Redesigning a minibinder for a Microcella response regulator

The target is a CheY-like receiver-containing response regulator from Microcella.

Target sequence: MAAPDRPATVVVADDDDLVRTVLRMALSSMSLTVREAADSRALAAAVDDGAVDLTILDISIPGPGLAANVALVREAAPDARILILSGDTEVPASEAPLIDDFARKPIDLDELRSRVSHLLGTPSASTP

Starting binder: QEEEEEEEEREEIKRLLKRLEQYLQYLEEILQMLVEEFASNGDEDSEERNEAMMEIFAAAEKIMKTLDKLREIIQ

Predicted starting complex, target first:
Amino acid sequence: MAAPDRPATVVVADDDDLVRTVLRMALSSMSLTVREAADSRALAAAVDDGAVDLTILDISIPGPGLAANVALVREAAPDARILILSGDTEVPASEAPLIDDFARKPIDLDELRSRVSHLLGTPSASTP
Amino acid sequence: QEEEEEEEEREEIKRLLKRLEQYLQYLEEILQMLVEEFASNGDEDSEERNEAMMEIFAAAEKIMKTLDKLREIIQ
Repeated sequence: MAAPDRPATVVVADDDDLVRTVLRMALSSMSLTVREAADSRALAAAVDDGAVDLTILDISIPGPGLAANVALVREAAPDARILILSGDTEVPASEAPLIDDFARKPIDLDELRSRVSHLLGTPSASTP
Repeated sequence: QEEEEEEEEREEIKRLLKRLEQYLQYLEEILQMLVEEFASNGDEDSEERNEAMMEIFAAAEKIMKTLDKLREIIQ
């Protein structure tokens, strides 16, 4: 059986090393390549380091803020999906059309896998 | 000014309690993954089991550090 050309690539951007590791562990059963970023500078590097299919982005990651981080991902990887995770911060109405999904932390790991599978299996929100 | 400082302290306590709740829920998720791994593999080693066990200690450390920060504020 021929191997697939490449597994989907997911960036996990959160400054909490336990959260990043737990999310990576939860995704390990899905045959994904996972890149990790602890701040916005590392996020920029991760999305520039080749094709990215999904970014899971902590709303409070250290750096220039949600709007700048979303714009950064969109510029570097315009077709990548964006899932925002937040403990108690709301996504501003101005940013809601620019992201693909939003979930509260802590997220149930079965729910995480379901959302990731859905986002990777559907066209980006920018497709007519 | 004193009321602003008390409000900031209350907000910091809320943030720390939320963080503690998050770490406890992730510890529960790690434990569940470990239970499921044992049910599947019994006594056989697996990388999933080893990683889950390491992350239990990491979660416990994060929980203890969060409690220490709370104790510092409410002392």

Every structure and outcome here is a computed prediction, unconfirmed by experiment.

Mutant 1. Q25F replaces a glutamine on the binder's first helix that rests against target Pro106. Its predicted affinity is higher than that of the starting binder. The ring spreads across the target's Pro106-Ile107-Asp108 loop, and binder Tyr26 gains a hydrogen bond to the Ile107 backbone. A broad, flat side chain probably covers this loop better. This becomes the parent sequence.

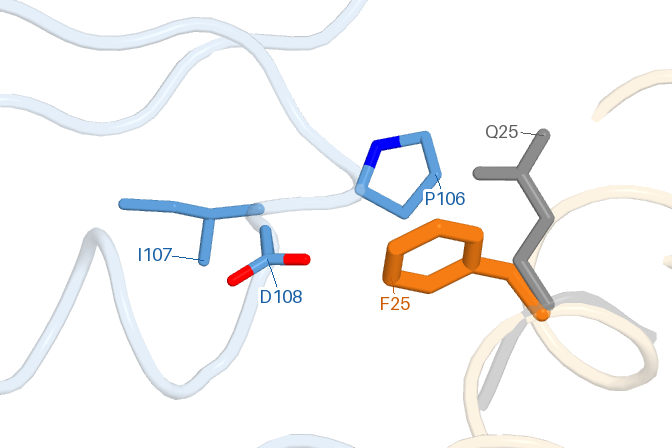
Q25F beside target Pro106, Ile107 and Asp108, with the old side chain gray, the new one orange and target residues blue. Here and below, any dashes link polar atoms that lie close in one sampled model; a bond that most other predictions lack is treated as absent in the text.

Mutant 2. K18F removes a salt bridge to target Asp88, and I30L reshapes a side chain touching target Val22. Predicted recognition improves over the parent sequence. Phe18 lies against target Gly87 and Lys105, while Leu30 reaches both Val22 and Met25. The added nonpolar contact may outweigh the lost charge pair. Both changes are kept.

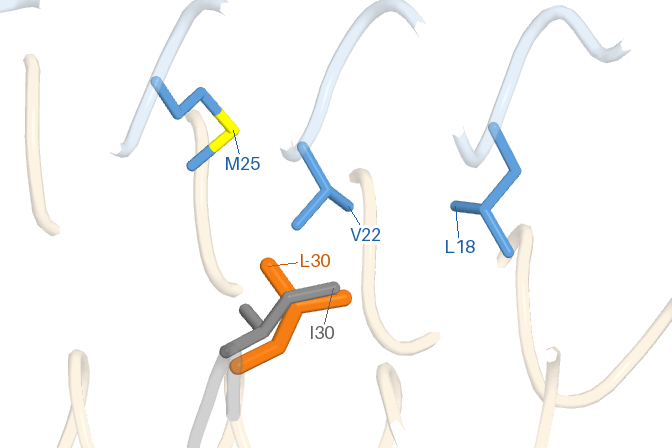
I30L with target Leu18, Val22 and Met25.

Mutant 3. R19K, E21Y and E29Q alter the first helix. Arg19 has no lasting partner, Glu21 grazes target Pro106, and Glu29 touches target Leu109 near the negative Asp108. The result is a stronger predicted hit. Lys19 brushes target Asp16, Tyr21 settles on Pro106, and Gln29 hydrogen-bonds to the Leu109 backbone. Less repulsion and better proline coverage could both contribute. All three join the parent sequence.

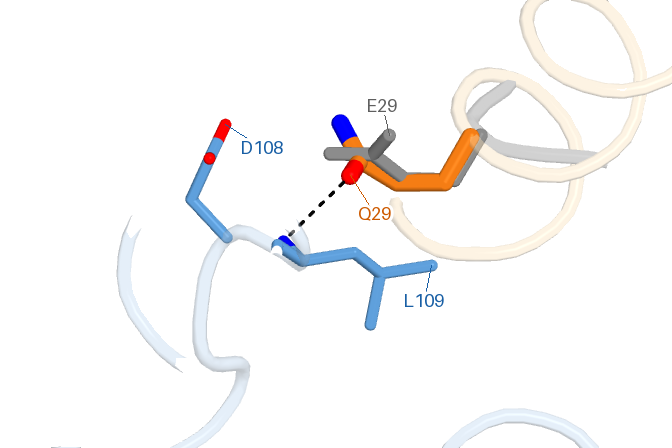
E29Q with target Asp108 and Leu109.

Mutant 4. F25I replaces the ring over the target's Pro106 loop, and Q29M replaces the amide bonded to the Leu109 backbone. Modelled affinity falls far below that of the parent sequence. Ile25 misses target Ile107, and Met29 reaches target Val22 but cannot keep the hydrogen bond. Binder Tyr26 loses its backbone bond too, suggesting a looser hold on the loop. Neither change stays.

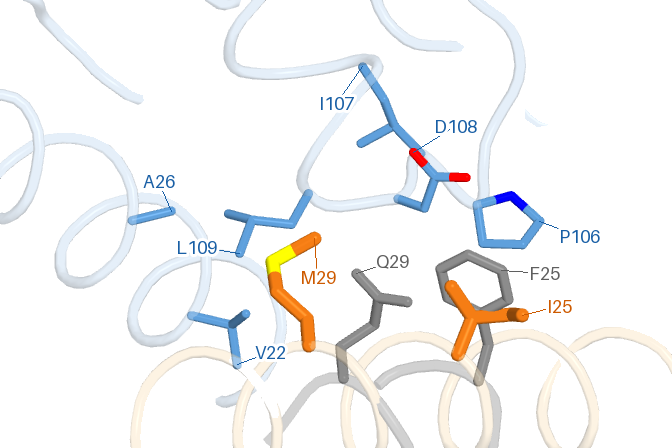
Q29M and F25I with target Val22 and the Pro106 to Leu109 stretch.

Mutant 5. Q22W, Q29N, E51H and A59M span both helices. On the target, Gln22 touches Val19, Gln29 bonds to Leu109, Glu51 pairs with Arg24, and Ala59 meets Leu18. Predicted recognition is much poorer. Asn29 keeps its bond and Met59 its contact, but His51 loses the salt bridge. Trp22 moves onto target Lys105 and Pro106, possibly crowding out binder Phe18, which leaves Gly87 and Lys105. The parent sequence stands.

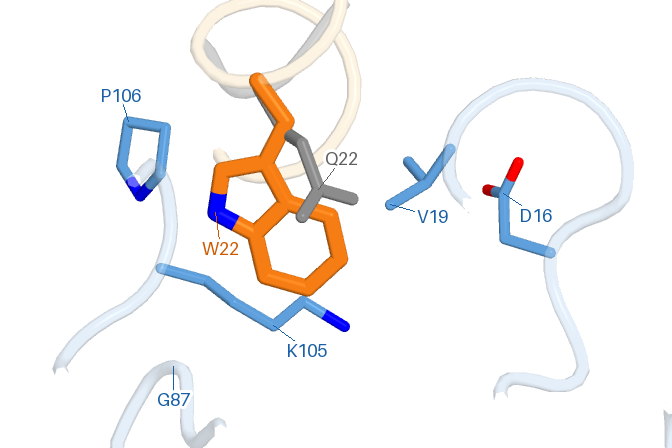
Q22W with target Val19, Lys105 and Pro106.

Mutant 6. Y23R, E51D and A58G replace a tyrosine that bonds to target Asp16 and covers Leu18, the glutamate paired with Arg24, and an alanine grazing Leu18. This is a far weaker predicted hit than the parent sequence. Arg23 forms a salt bridge to Asp16 but lacks the ring's packing, while Asp51 and Gly58 find no stable partners. Glycine may also weaken the helix. All three are dropped.

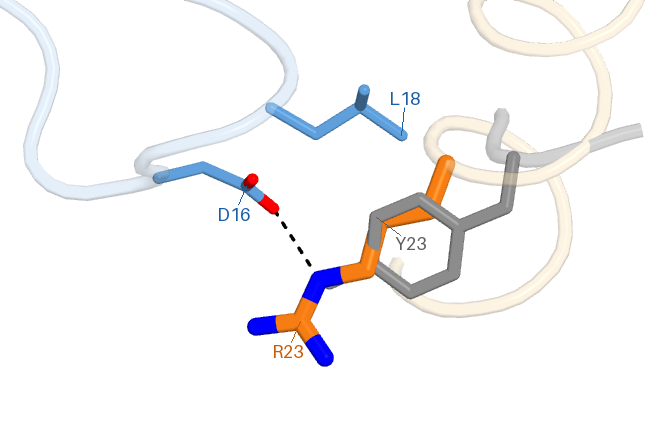
Y23R with target Asp16 and Leu18.

Mutant 7. F18R replaces the ring against target Gly87 and Lys105, and E51L removes the charge facing Arg24. Affinity is predicted to be lower. Arg18 pairs with target Asp88, as the original lysine did, while Leu51 keeps only its contact with Met25. Position 18 may prefer a ring to a charge, though the lost Arg24 bridge could also matter. The parent sequence is unchanged.

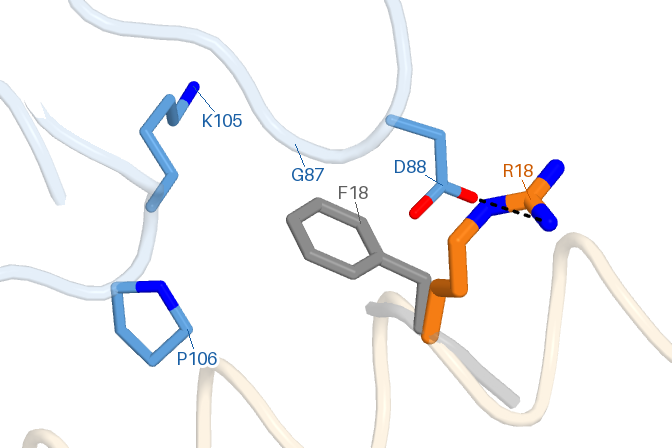
F18R with target Gly87, Asp88, Lys105 and Pro106.

Mutant 8. L30F enlarges the side chain lying against target Val22 and Met25. Computed recognition is far poorer than in the parent sequence. Phe30 touches the same pair, but binder Tyr26, Met33 and Ala59 lose target Val19, Met25 and Leu18, respectively. The ring probably props the surfaces apart, and Leu30 stays.

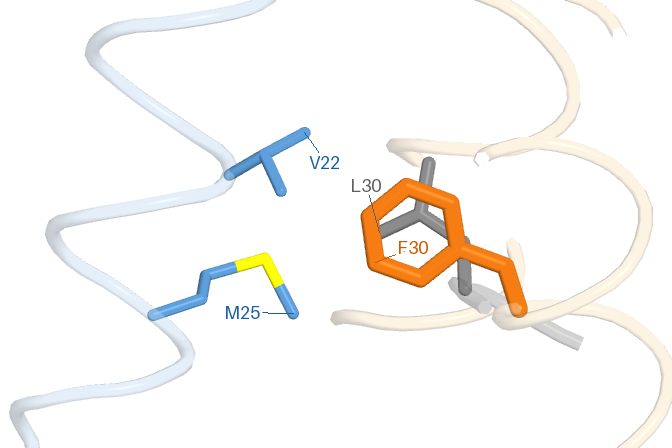
L30F with target Val22 and Met25.

Mutant 9. F25W and Q29G alter two contacts with the target's Pro106 to Leu109 stretch, while L30W and E55L alter two with its helix around Met25. The mutant is a much weaker predicted hit. Trp25 retains only Pro106, Trp30 only Val22, and Gly29 no consistent contact, while Leu55 keeps Thr21 and Met25 but loses Leu18. Oversized rings and a missing amide are plausible causes. None is adopted.

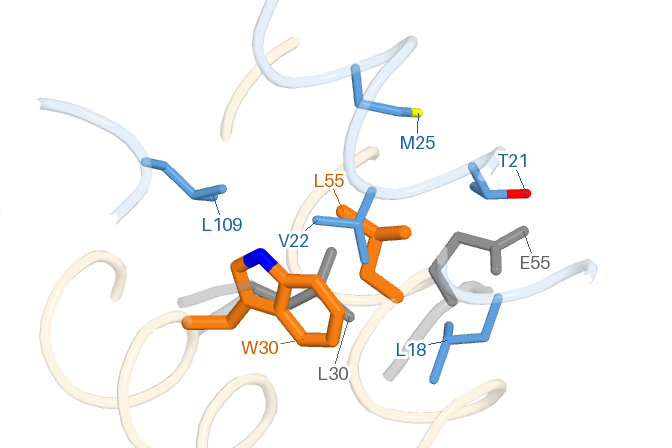
E55L and L30W with target Leu18, Thr21, Val22 and Met25.

Mutant 10. A52I enlarges a second-helix alanine that only skims target Met25. Predicted affinity is about the same as for the parent sequence. Ile52 now rests on Met25, but binder Leu30 lets go of it, so one contact may simply replace another. Ala52 stays.

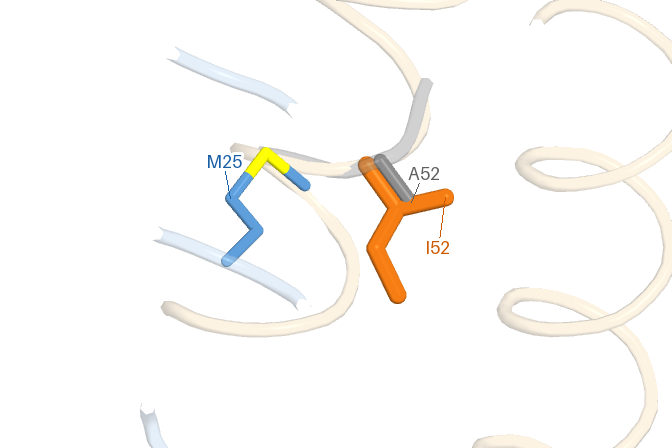
A52I with target Met25.

Mutant 11. Y26R replaces a tyrosine that touches target Val19, Val22, Pro106 and Leu109 and bonds to the Ile107 backbone. E51F replaces Arg24's partner. Modelled recognition is far poorer, and the binder cannot be placed reliably, leaving no new contacts to interpret. A charge among such nonpolar neighbors is likely costly, though the changes are not separated. Both are discarded.

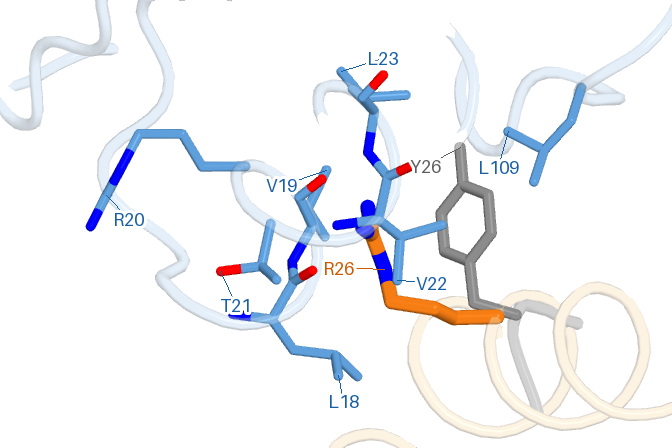
Y26R, laid onto the parent sequence's pose, with target Val19, Val22 and Leu109.

Mutant 12. K19F, Y21F and E55M replace a lysine brushing target Asp16, a tyrosine on Pro106, and a glutamate lying along Leu18, Thr21 and Met25. The predicted hit is comparable to the parent sequence. Phe19 has no regular partner, Phe21 keeps Pro106, and Met55 keeps Leu18 and Thr21. The hydroxyl at position 21 seems dispensable, but nothing is carried forward.

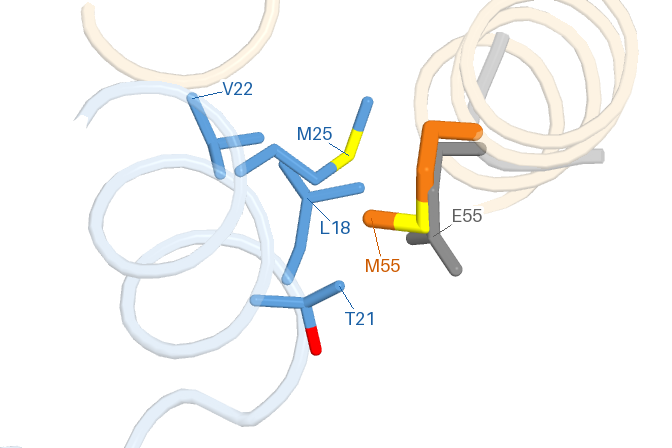
E55M with target Leu18, Thr21, Val22 and Met25.

Mutant 13. A60K changes a second-helix residue with no lasting target contact. Computed affinity is much lower. Lys60 also stays clear of the target, yet binder Phe18, Gln22 and Tyr26 each lose a partner. Local contacts do not explain this, although the lysine might disturb the binder's own packing. The parent sequence keeps Ala60.

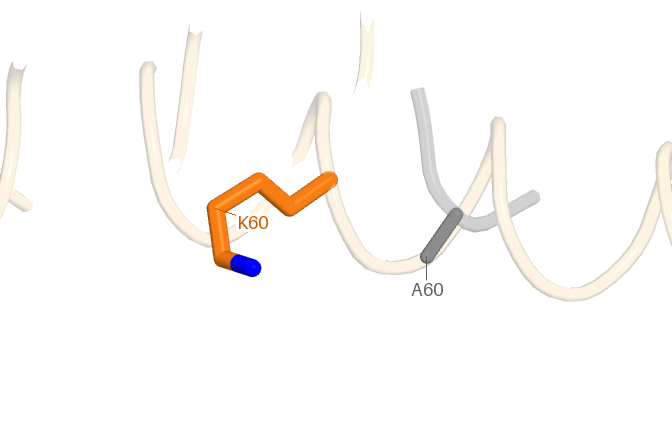
A60K, with the old binder laid onto the new pose and no target residue near enough to draw.

Mutant 14. F25A removes the ring over the target's Pro106 loop, and A59R puts a long, charged side chain where alanine meets target Leu18. Predicted recognition is far poorer than in the parent sequence, and no dependable arrangement of the complex emerges. Either the uncovered loop or crowding at Leu18 could be responsible. Neither change is kept.

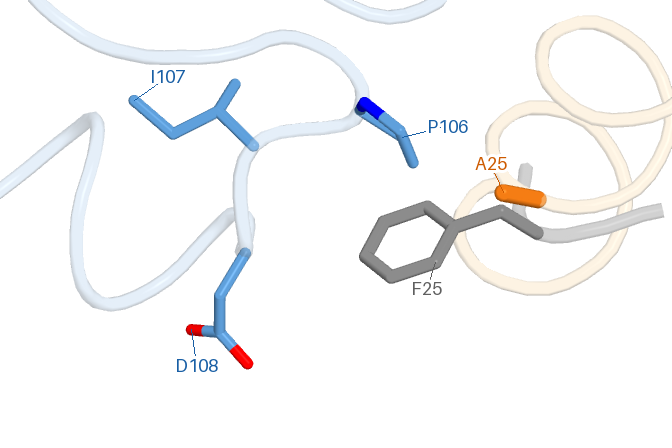
F25A with target Pro106, Ile107 and Asp108.

Mutant 15. F18L, M33L, E51D and E55H come together. On the target, Phe18 touches Gly87 and Lys105, Met33 touches Met25 and Ala26, Glu51 pairs with Arg24, and Glu55 spans Leu18, Thr21 and Met25. The result is a much weaker predicted hit. Asp51 preserves the salt bridge but loses Met25. The new leucine at 18 retains only Gly87, His55 only Thr21, and Leu33 makes glancing contacts. Thinner packing is the likely cost, and the parent sequence stands.

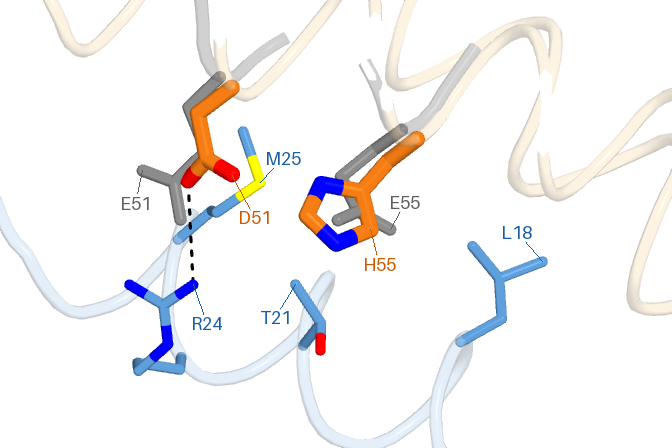
E55H and E51D with target Leu18, Thr21, Arg24 and Met25.

Mutant 16. Q32R, M33E, A52I and E55L replace an unengaged glutamine and three residues that touch or graze target Met25. Predicted affinity is higher than that of the parent sequence. Glu33 meets target Leu109 and pairs with Arg113, despite nearby Asp110. Leu55 covers target Thr21, Val22 and Met25, and binder Gln29 adds a hydrogen bond to Asp108. These gains may outweigh binder Glu51 losing its Arg24 bridge, while Arg32 and Ile52 make little or no contact. All four are carried forward.

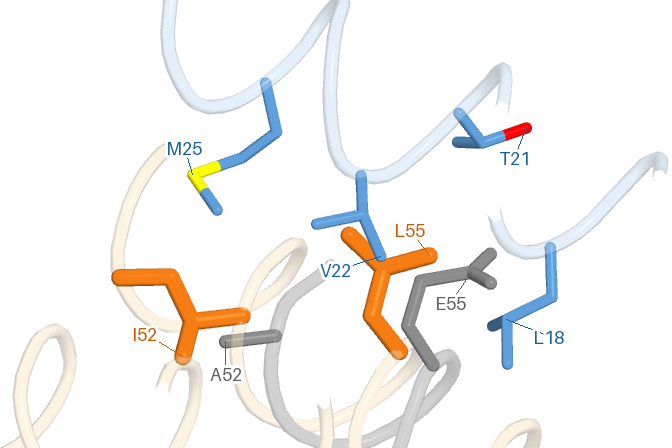
E55L and A52I with target Leu18, Thr21, Val22 and Met25.

Mutant 17. Y26W, Q29I and K62Y replace the tyrosine bonded to target Ile107, the glutamine bonded to Asp108 and Leu109, and a lysine that pairs with Asp17 and touches Leu18. Modelled recognition is far poorer. Trp26 keeps the tyrosine's contacts and adds target Lys105, but binder Phe18 loses Lys105 and Pro106. Ile29 cannot make the amide's hydrogen bonds, and Tyr62 disengages. Lost polar links and crowding may both contribute. The parent sequence is retained.

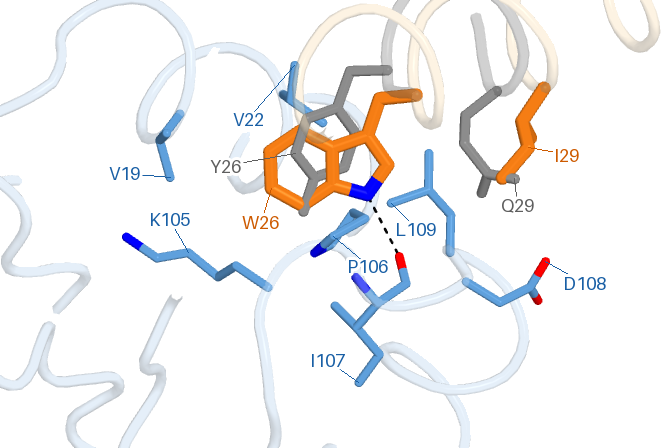
Y26W and Q29I with target Val19, Val22 and the Lys105 to Leu109 stretch.

Mutant 18. Q22E adds a negative charge to a side chain touching target Val19. The predicted hit is comparable to the parent sequence. Glu22 keeps Val19 and pairs with target Lys105, but also sits near Asp16, so attraction and repulsion may cancel. Gln22 stays.

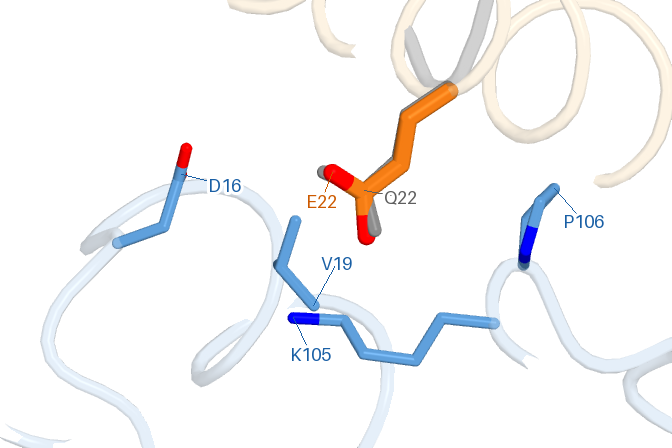
Q22E with target Asp16, Val19, Lys105 and Pro106.

Mutant 16 is the best design overall. It is predicted to bind far better than the starting binder, with a confidently modelled interface.

Final sequence: QEEEEEEEEREEIKRLLFKLYQYLFYLEQLLRELVEEFASNGDEDSEERNEIMMLIFAAAEKIMKTLDKLREIIQ

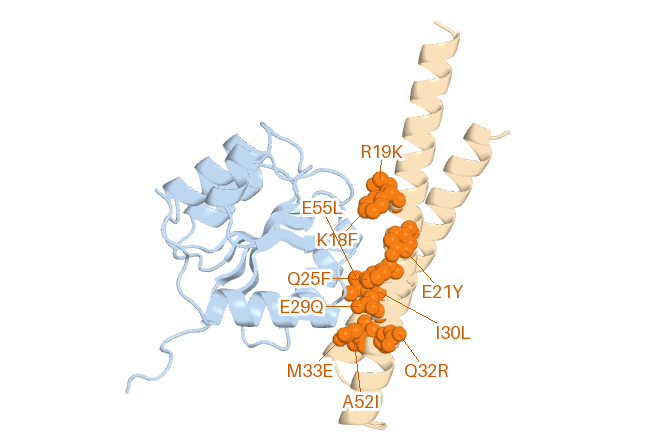
The final complex, with the target pale blue, the binder pale orange and side chains that differ from the start as orange spheres.

The predictions favor aromatic side chains at binder positions 18, 21, 25 and 26, gathered around target Pro106. Phe25 has the clearest support, having been tested alone, and Tyr26 links that loop to the target's nonpolar helix face. Along that helix, the favored side chains are moderate or small: Leu30 on Val22, Leu55 across Thr21, Val22 and Met25, and Ala59 on Leu18.

The favored polar contacts run from binder Gln29 to target Asp108 and the Leu109 backbone, Tyr23 and Lys19 to Asp16, Lys62 to Asp17, and Glu33 to Arg113. Most of these preferences rest on grouped changes and are less certain.

The clearest things to avoid are phenylalanine at binder position 30 and lysine at 60. More tentatively, the predictions disfavor tryptophan at 22, 25, 26 or 30, larger residues at 59, losing the glutamine at 29, and trading the rings at 18, 23 or 26 for arginine, even when it brings a salt bridge.